# Side-chain swaps in a minibinder against a SnoaL-like protein

The target was a SnoaL-like domain-containing protein from Flavobacteriaceae.

Target sequence: MTTQEVADKLVSLCREGKYPEAYGLYANDAVSIEMPGVPNEVTEGLDNILKGFEQWASMIEESHGGTVGDPVVAGNHFVVPMTSDVTFKDGRRVNMEELSMYQVEGGKIKKASFHYDPTTMF

Starting minibinder: SREEAERMRREIARALDEIEELARRLGKEERFREKVEGLRRWLARAPDKELMAIAYLTEMLRRAVANQ

Here is the predicted structure of the unmutated complex.
Amino acid sequence: MTTQEVADKLVSLCREGKYPEAYGLYANDAVSIEMPGVPNEVTEGLDNILKGFEQWASMIEESHGGTVGDPVVAGNHFVVPMTSDVTFKDGRRVNMEELSMYQVEGGKIKKASFHYDPTTMF
Amino acid sequence: SREEAERMRREIARALDEIEELARRLGKEERFREKVEGLRRWLARAPDKELMAIAYLTEMLRRAVANQ
């Protein structure tokens, strides 16, 4: 798959809420990077990335919706703007806005990095 | 395991106590009171499988208070 094809497939799956299938686009040795200074800032390996997604899902009391924007592709990278409006199980409601950046190698996502204001969590 | 879960619950509760005390020392207790109480309420009702998520948000809160 080309970088554009990976980007289009990722966005399509995310818009349909098919998040486990979206991780099928990741290499097994992929790396996920959050903002500096957040807990678990760097996660190595697809198995650990999937555990991180399960942890995220377990925080959510209710989803009020979200958006998955069009990808912007440059070389072997693409960026997707995303929003998510959620109530956490601790009672807080947060509208999260982020840019999700992906590096593609050999038709698979090798690196994902997420760019957001971490103070929106508190 | 049940032993690990019990240890995690004690560690999270201790962390929340420490966060509350830190916020108090910084003069920010009112700003963070409901957030600490929200995590305490979740901890009290949560099944063991949610403890890692509570620990994550508790650490996020600790860092938010420490950056005051």

All structures and binding effects described here were predicted by computation, and none was measured.

## The contacts around target Met59, Lys89 and Asp90

Mutant Y56R had a much lower predicted affinity than its parent, the starting design. Tyr56, on binder helix 3, had rested against target Pro39 and Met59, and with arginine there the binder could not be placed reliably. A flexible, charged side chain was probably a poor substitute for a ring against these nonpolar neighbors.

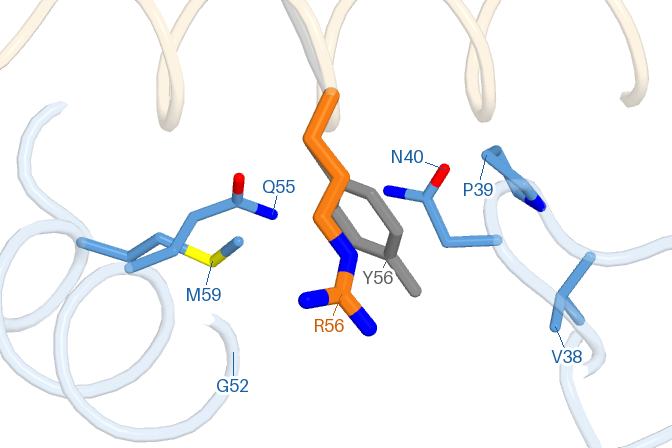
Y56R overlaid on the parent's pose near target Pro39 and Met59, with the old side chain gray, the new one orange and target residues blue. Throughout, dashed lines are the polar contacts of just the one model drawn; only those that persist from model to model count as bonds in the text.

Taken on its own, G38Q appeared to disfavor binding strongly in the model. Gly38, on binder helix 2, had only grazed target Asp90. There may have been no room for a side chain at that spot, but the mutant gave no trustworthy complex in which to check.

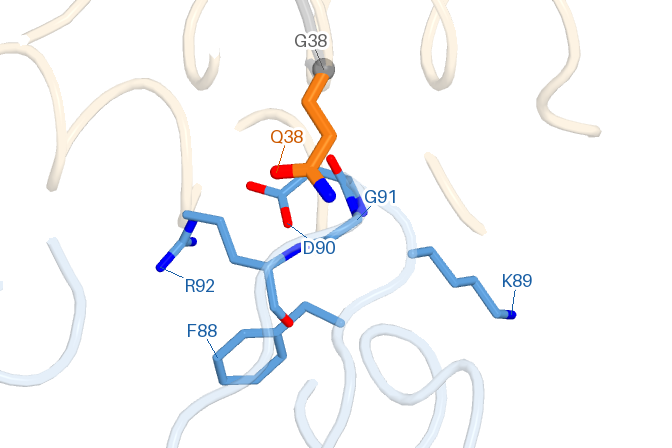
G38Q overlaid on the parent's pose near target Lys89, Asp90 and Gly91.

Introduced into the binder, E50L severely compromised predicted affinity and left the binding geometry uncertain. Glu50, on helix 3, had lain against target Lys89 and formed a salt bridge with it. Leucine could offer the lysine a nonpolar surface but no countercharge, which plausibly explained the loss.

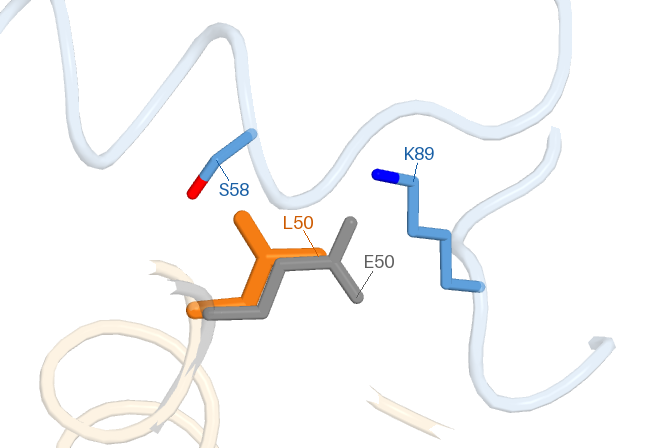
E50L overlaid on the parent's pose beside target Ser58 and Lys89.

For A53L, computed affinity fell far below the parent's. The binder's Ala53 had set its methyl group against target Met59, and no convincing arrangement emerged with leucine. The larger, branched side chain may have been hard to accommodate against the target helix.

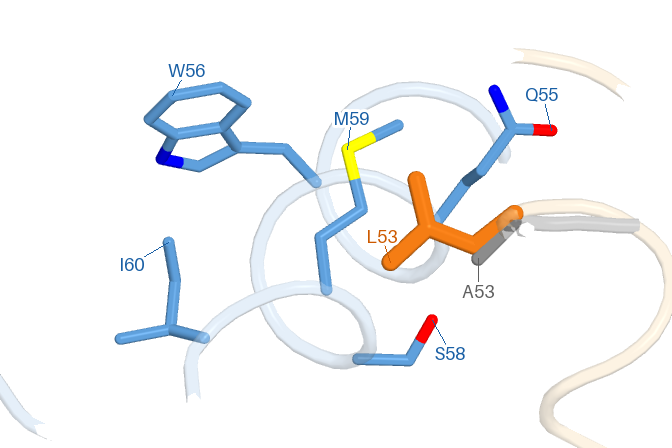
A53L overlaid on the parent's pose near target Gln55, Ser58 and Met59.

By itself, E50Q appeared highly unfavorable for modelled binding, and the complex was poorly defined. Glutamine kept roughly the shape of glutamate and could still form hydrogen bonds, but it lacked the charge. Together with E50L, this pointed to the salt bridge with target Lys89 as the likely contribution of binder Glu50.

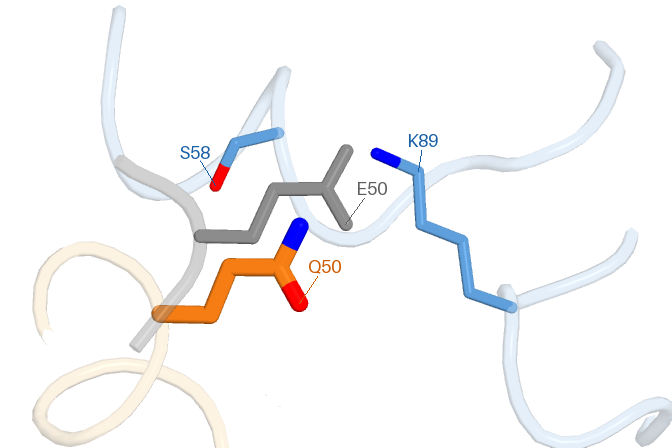
E50Q beside target Ser58 and Lys89.

Putting A53R into the binder sharply reduced its expected affinity. The compact alanine contact with target Met59 was exchanged for a long, positively charged side chain. Either crowding or partial burial of the charge could have been responsible, and no dependable structure was available to separate them.

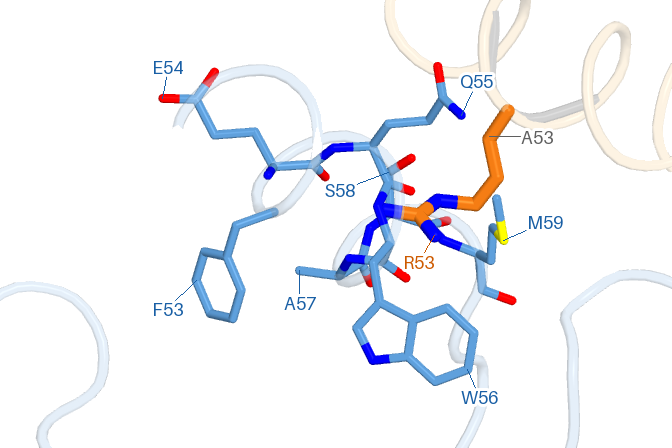
A53R overlaid on the parent's pose along target residues Phe53 to Met59.

Mutant A53E was predicted to bind much more weakly than the parent, again without a settled orientation. Nonpolar, positive and negative replacements had now all fared badly opposite target Met59. Since each was larger than alanine, size seemed a better explanation than charge, and the starting design remained the parent.

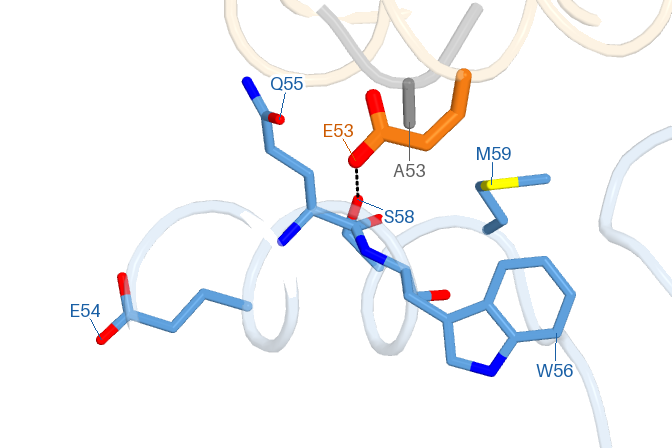
A53E near target Gln55, Ser58 and Met59.

## The patch at target Phe88, Met121 and Phe122

On its own, L57M appeared to favor binding in the model. The binder's Leu57 had contacted target Met59 and Phe88, and methionine kept both while also reaching Met121. Its longer, unbranched chain probably spanned this hydrophobic patch more easily. The mutant became the new parent.

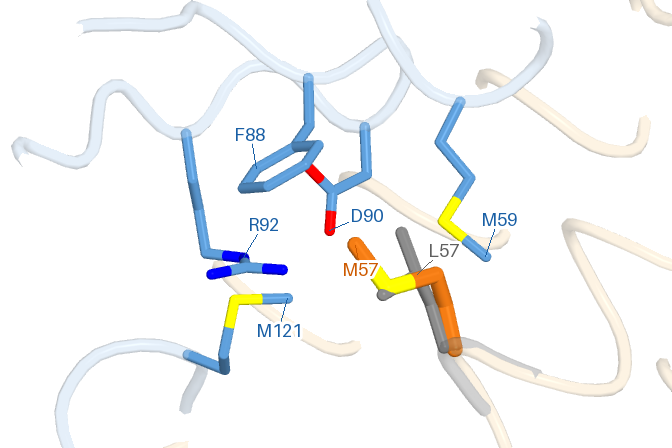
L57M among target Met59, Phe88 and Met121.

Added to that parent, A64V improved predicted affinity and was also carried forward. Valine met target Phe122, as alanine had, and binder Met57 now touched the same ring. The two extra methyl groups presumably helped enclose the phenylalanine, making more of an existing contact.

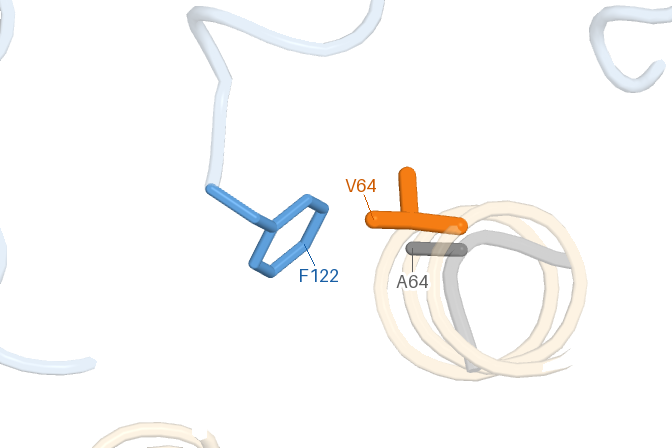
A64V beside target Phe122.

## The surface from target Pro39 to Phe122

Mutant Y56N showed far lower computed affinity than the parent. Asparagine still touched target Pro39 but lost the tyrosine's contact with Met59. Binder Met60 also came away from target Val38, and binder Arg63 stopped packing against Pro39. A short polar residue apparently could not bridge the target's loop and helix as the ring had.

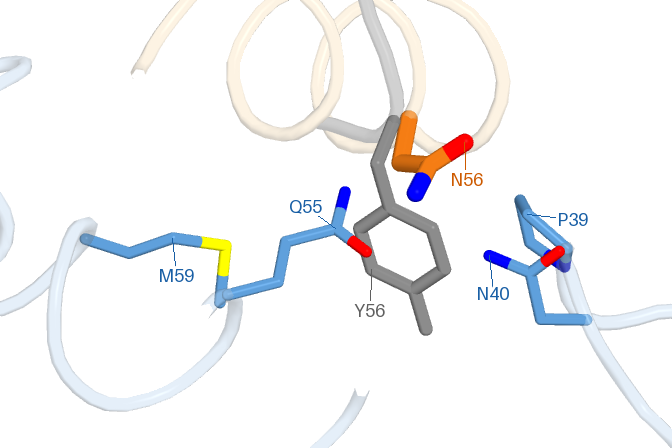
Y56N near target Pro39, Asn40 and Met59.

Taken alone, the reversion M57L appeared to weaken modelled binding greatly. With Val64 present in the binder, leucine touched target Met59 and Phe122 but missed Phe88 and Met121, both of which methionine had reached. The two side chains were similar in size and hydrophobicity, so reach and flexibility seemed to make the difference.

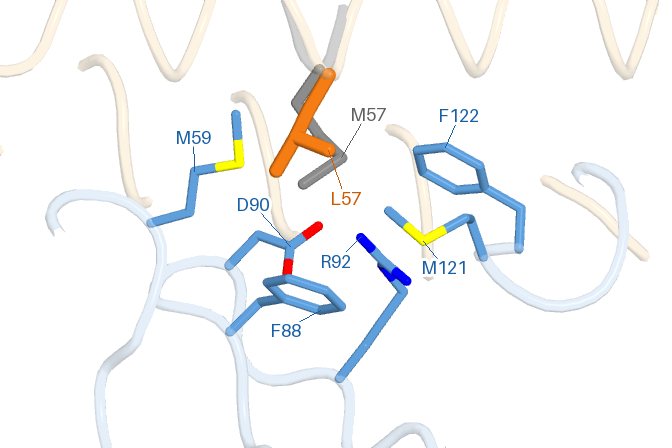
M57L among target Met59, Phe88, Met121 and Phe122.

Introducing M60Y raised the predicted affinity. In the parent, Met60 had contacted target Val38, Pro39 and Phe122, and tyrosine retained these while adding Pro118 and Met121. Elsewhere, binder Lys35 gained a hydrogen bond to the backbone of target Phe122, and binder Tyr56 reached target Asn40. The broad ring probably filled the space between the Pro39 loop and the target's C-terminal segment more completely. This swap was kept.

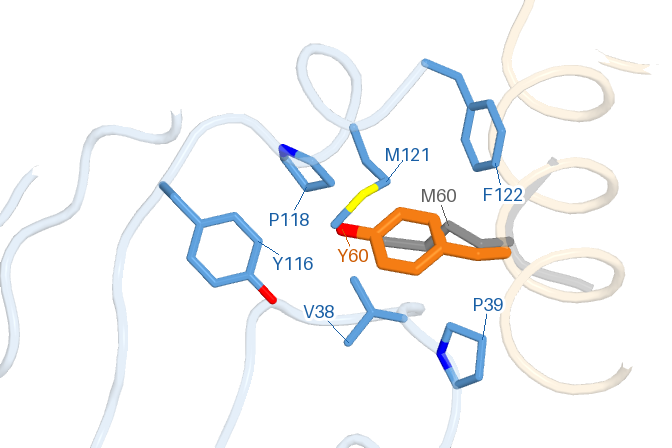
M60Y among target Val38, Pro39, Pro118, Met121 and Phe122.

For Y60V, expected affinity was far below that of the new parent. Valine held on to target Pro39, Met121 and Phe122 but lost Val38 and Pro118. Contacts from binder Lys35 to target Arg92 and from binder Tyr56 to target Asn40 disappeared too. Valine was likely too short to span the site.

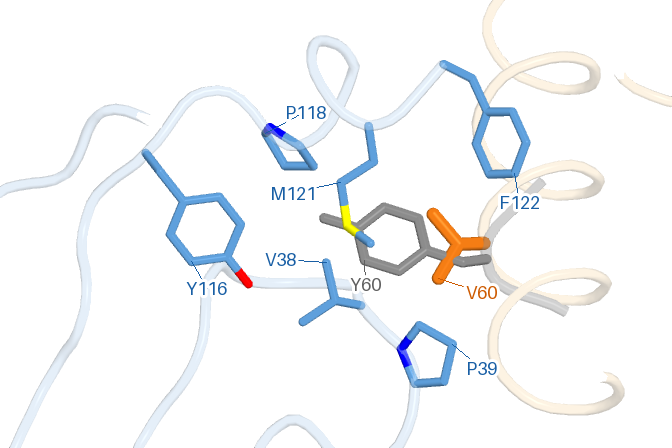
Y60V with target Val38, Pro39, Pro118, Met121 and Phe122.

As a single swap, Y60L appeared to disfavor predicted binding, though less severely than valine. Leucine preserved the tyrosine's target contacts except for Pro118, and binder Tyr56 again lost target Asn40. Of the residues tried at position 60, only tyrosine reached Pro118, suggesting that hydrophobicity alone did not replace the ring's length and shape.

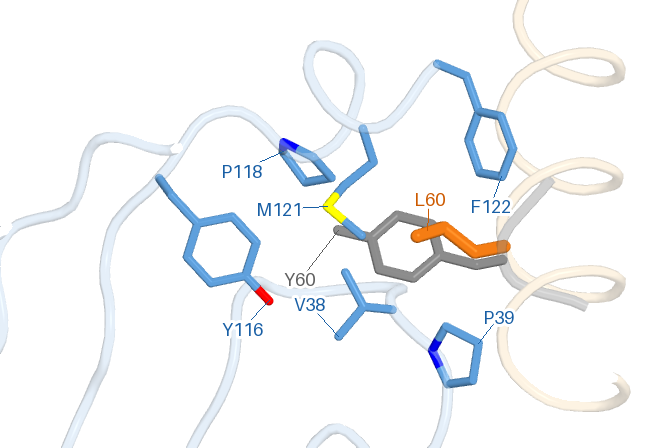
Y60L near target Val38, Pro39, Pro118, Met121 and Phe122.

## Along the binding face of helix 3

Introduced together, M52D/Y56W gave an improved computed affinity, and the double mutant became the parent. Binder residue 52 only brushed target Gln55, whether as methionine or aspartate. The new tryptophan kept the packing against target Pro39 and Met59 and added a hydrogen bond to the Pro39 backbone, presumably from its indole NH to the carbonyl.

The gain came despite lost contacts between binder residue 56 and target Asn40, binder Lys35 and target Arg92, and binder Met57 and target Met59. The new hydrogen bond offered a plausible explanation, but neither swap was tested alone, so neither could be given the credit.

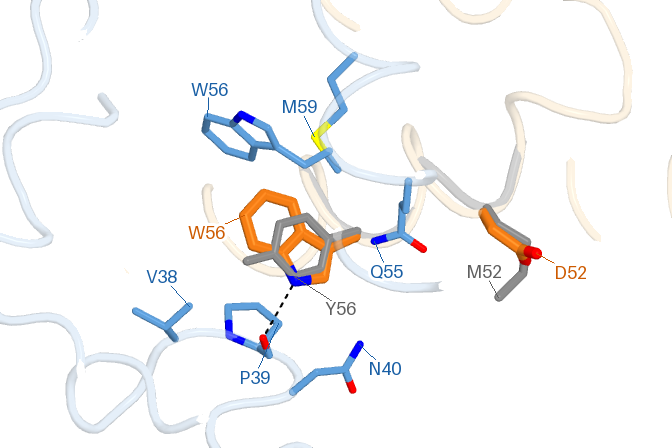
M52D/Y56W near target Pro39, Asn40, Gln55 and Met59.

Mutant M57I/L61W had a much lower predicted affinity than that parent. Isoleucine kept only target Phe122, giving up Phe88 and Met121. Binder Leu61 had packed against Phe122, whereas the tryptophan merely skimmed that ring and target Arg92.

The changes spread to the binder's other side chains. Although Trp56 picked up target Phe122, Tyr60 lost target Val38 and Met121, and Lys35 lost its packing on Phe122 and lay near the like charge of target Arg92. Shorter reach at 57, excess bulk at 61, or both may have shifted the interface.

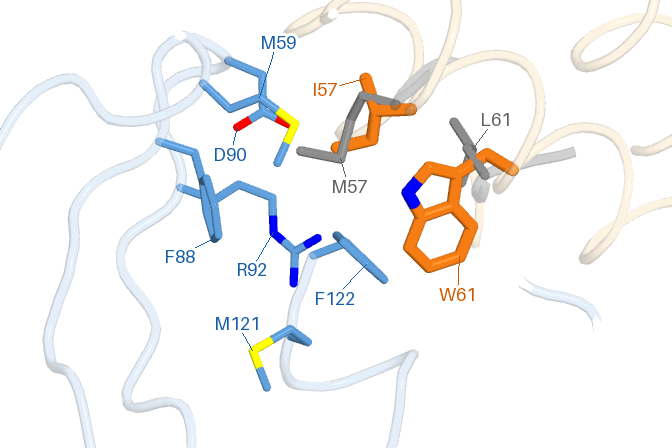
M57I/L61W near target Phe88, Arg92, Met121 and Phe122.

Tried on its own in the current parent, A53L appeared to disfavor modelled binding. Leucine kept the alanine's contact with target Met59 and added Gln55 and Ser58, while binder Lys35 regained target Arg92. These contacts did not explain the loss, though a strained fit against the target helix would have been consistent with the earlier swaps at 53. Alanine was retained.

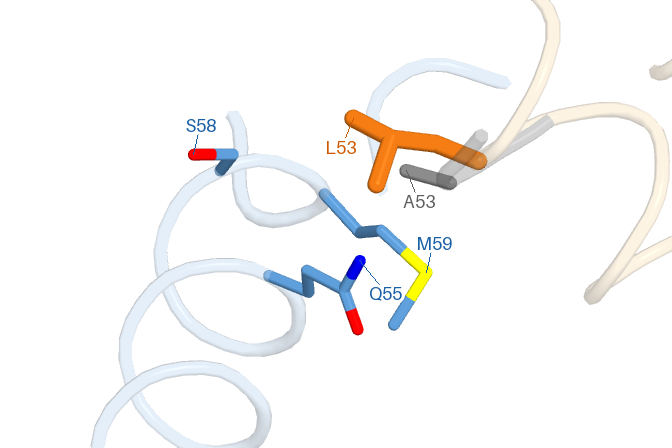
A53L beside target Gln55, Ser58 and Met59.

## The interface as a whole

The best design carried M52D/Y56W/L57M/M60Y/A64V. It was predicted to bind far better than the starting minibinder, with a confidently modelled interface.

Final sequence: SREEAERMRREIARALDEIEELARRLGKEERFREKVEGLRRWLARAPDKELDAIAWMTEYLRRVVANQ

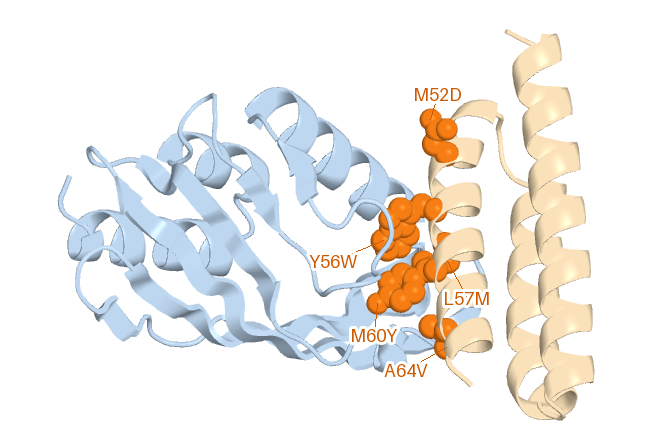
The whole final complex, with the target pale blue, the binder pale orange and side chains that differ from the start as orange spheres.

The predictions favored a closely fitted hydrophobic face on binder helix 3. Position 56 did best with an aromatic ring across target Pro39 and Met59, ultimately tryptophan, which was tested only alongside Asp52. Position 57 favored flexible methionine reaching target Phe88, Met121 and Phe122. Position 60 favored tyrosine, which linked the Pro39 loop to the target's C-terminal segment and, in the final complex, hydrogen-bonded to the Pro118 backbone. Binder Leu61 and Val64 completed the aliphatic packing around target Phe122.

Around that core, the predictions favored keeping binder Gly38 and Ala53 small and Glu50 negatively charged opposite target Lys89. Other contacts persisted without being tested, including binder Trp42 against target Met59, Lys89 and Asp90, the salt bridge from binder Arg45 to target Glu61, and the hydrogen bond from binder Arg63 to the backbone of target Gly37.

The binder changes to avoid, by these predictions, were added bulk at 38 or 53, loss of the charge at 50, arginine or asparagine at 56, leucine at 57, smaller aliphatic residues at 60, and the pairing of Ile57 with Trp61.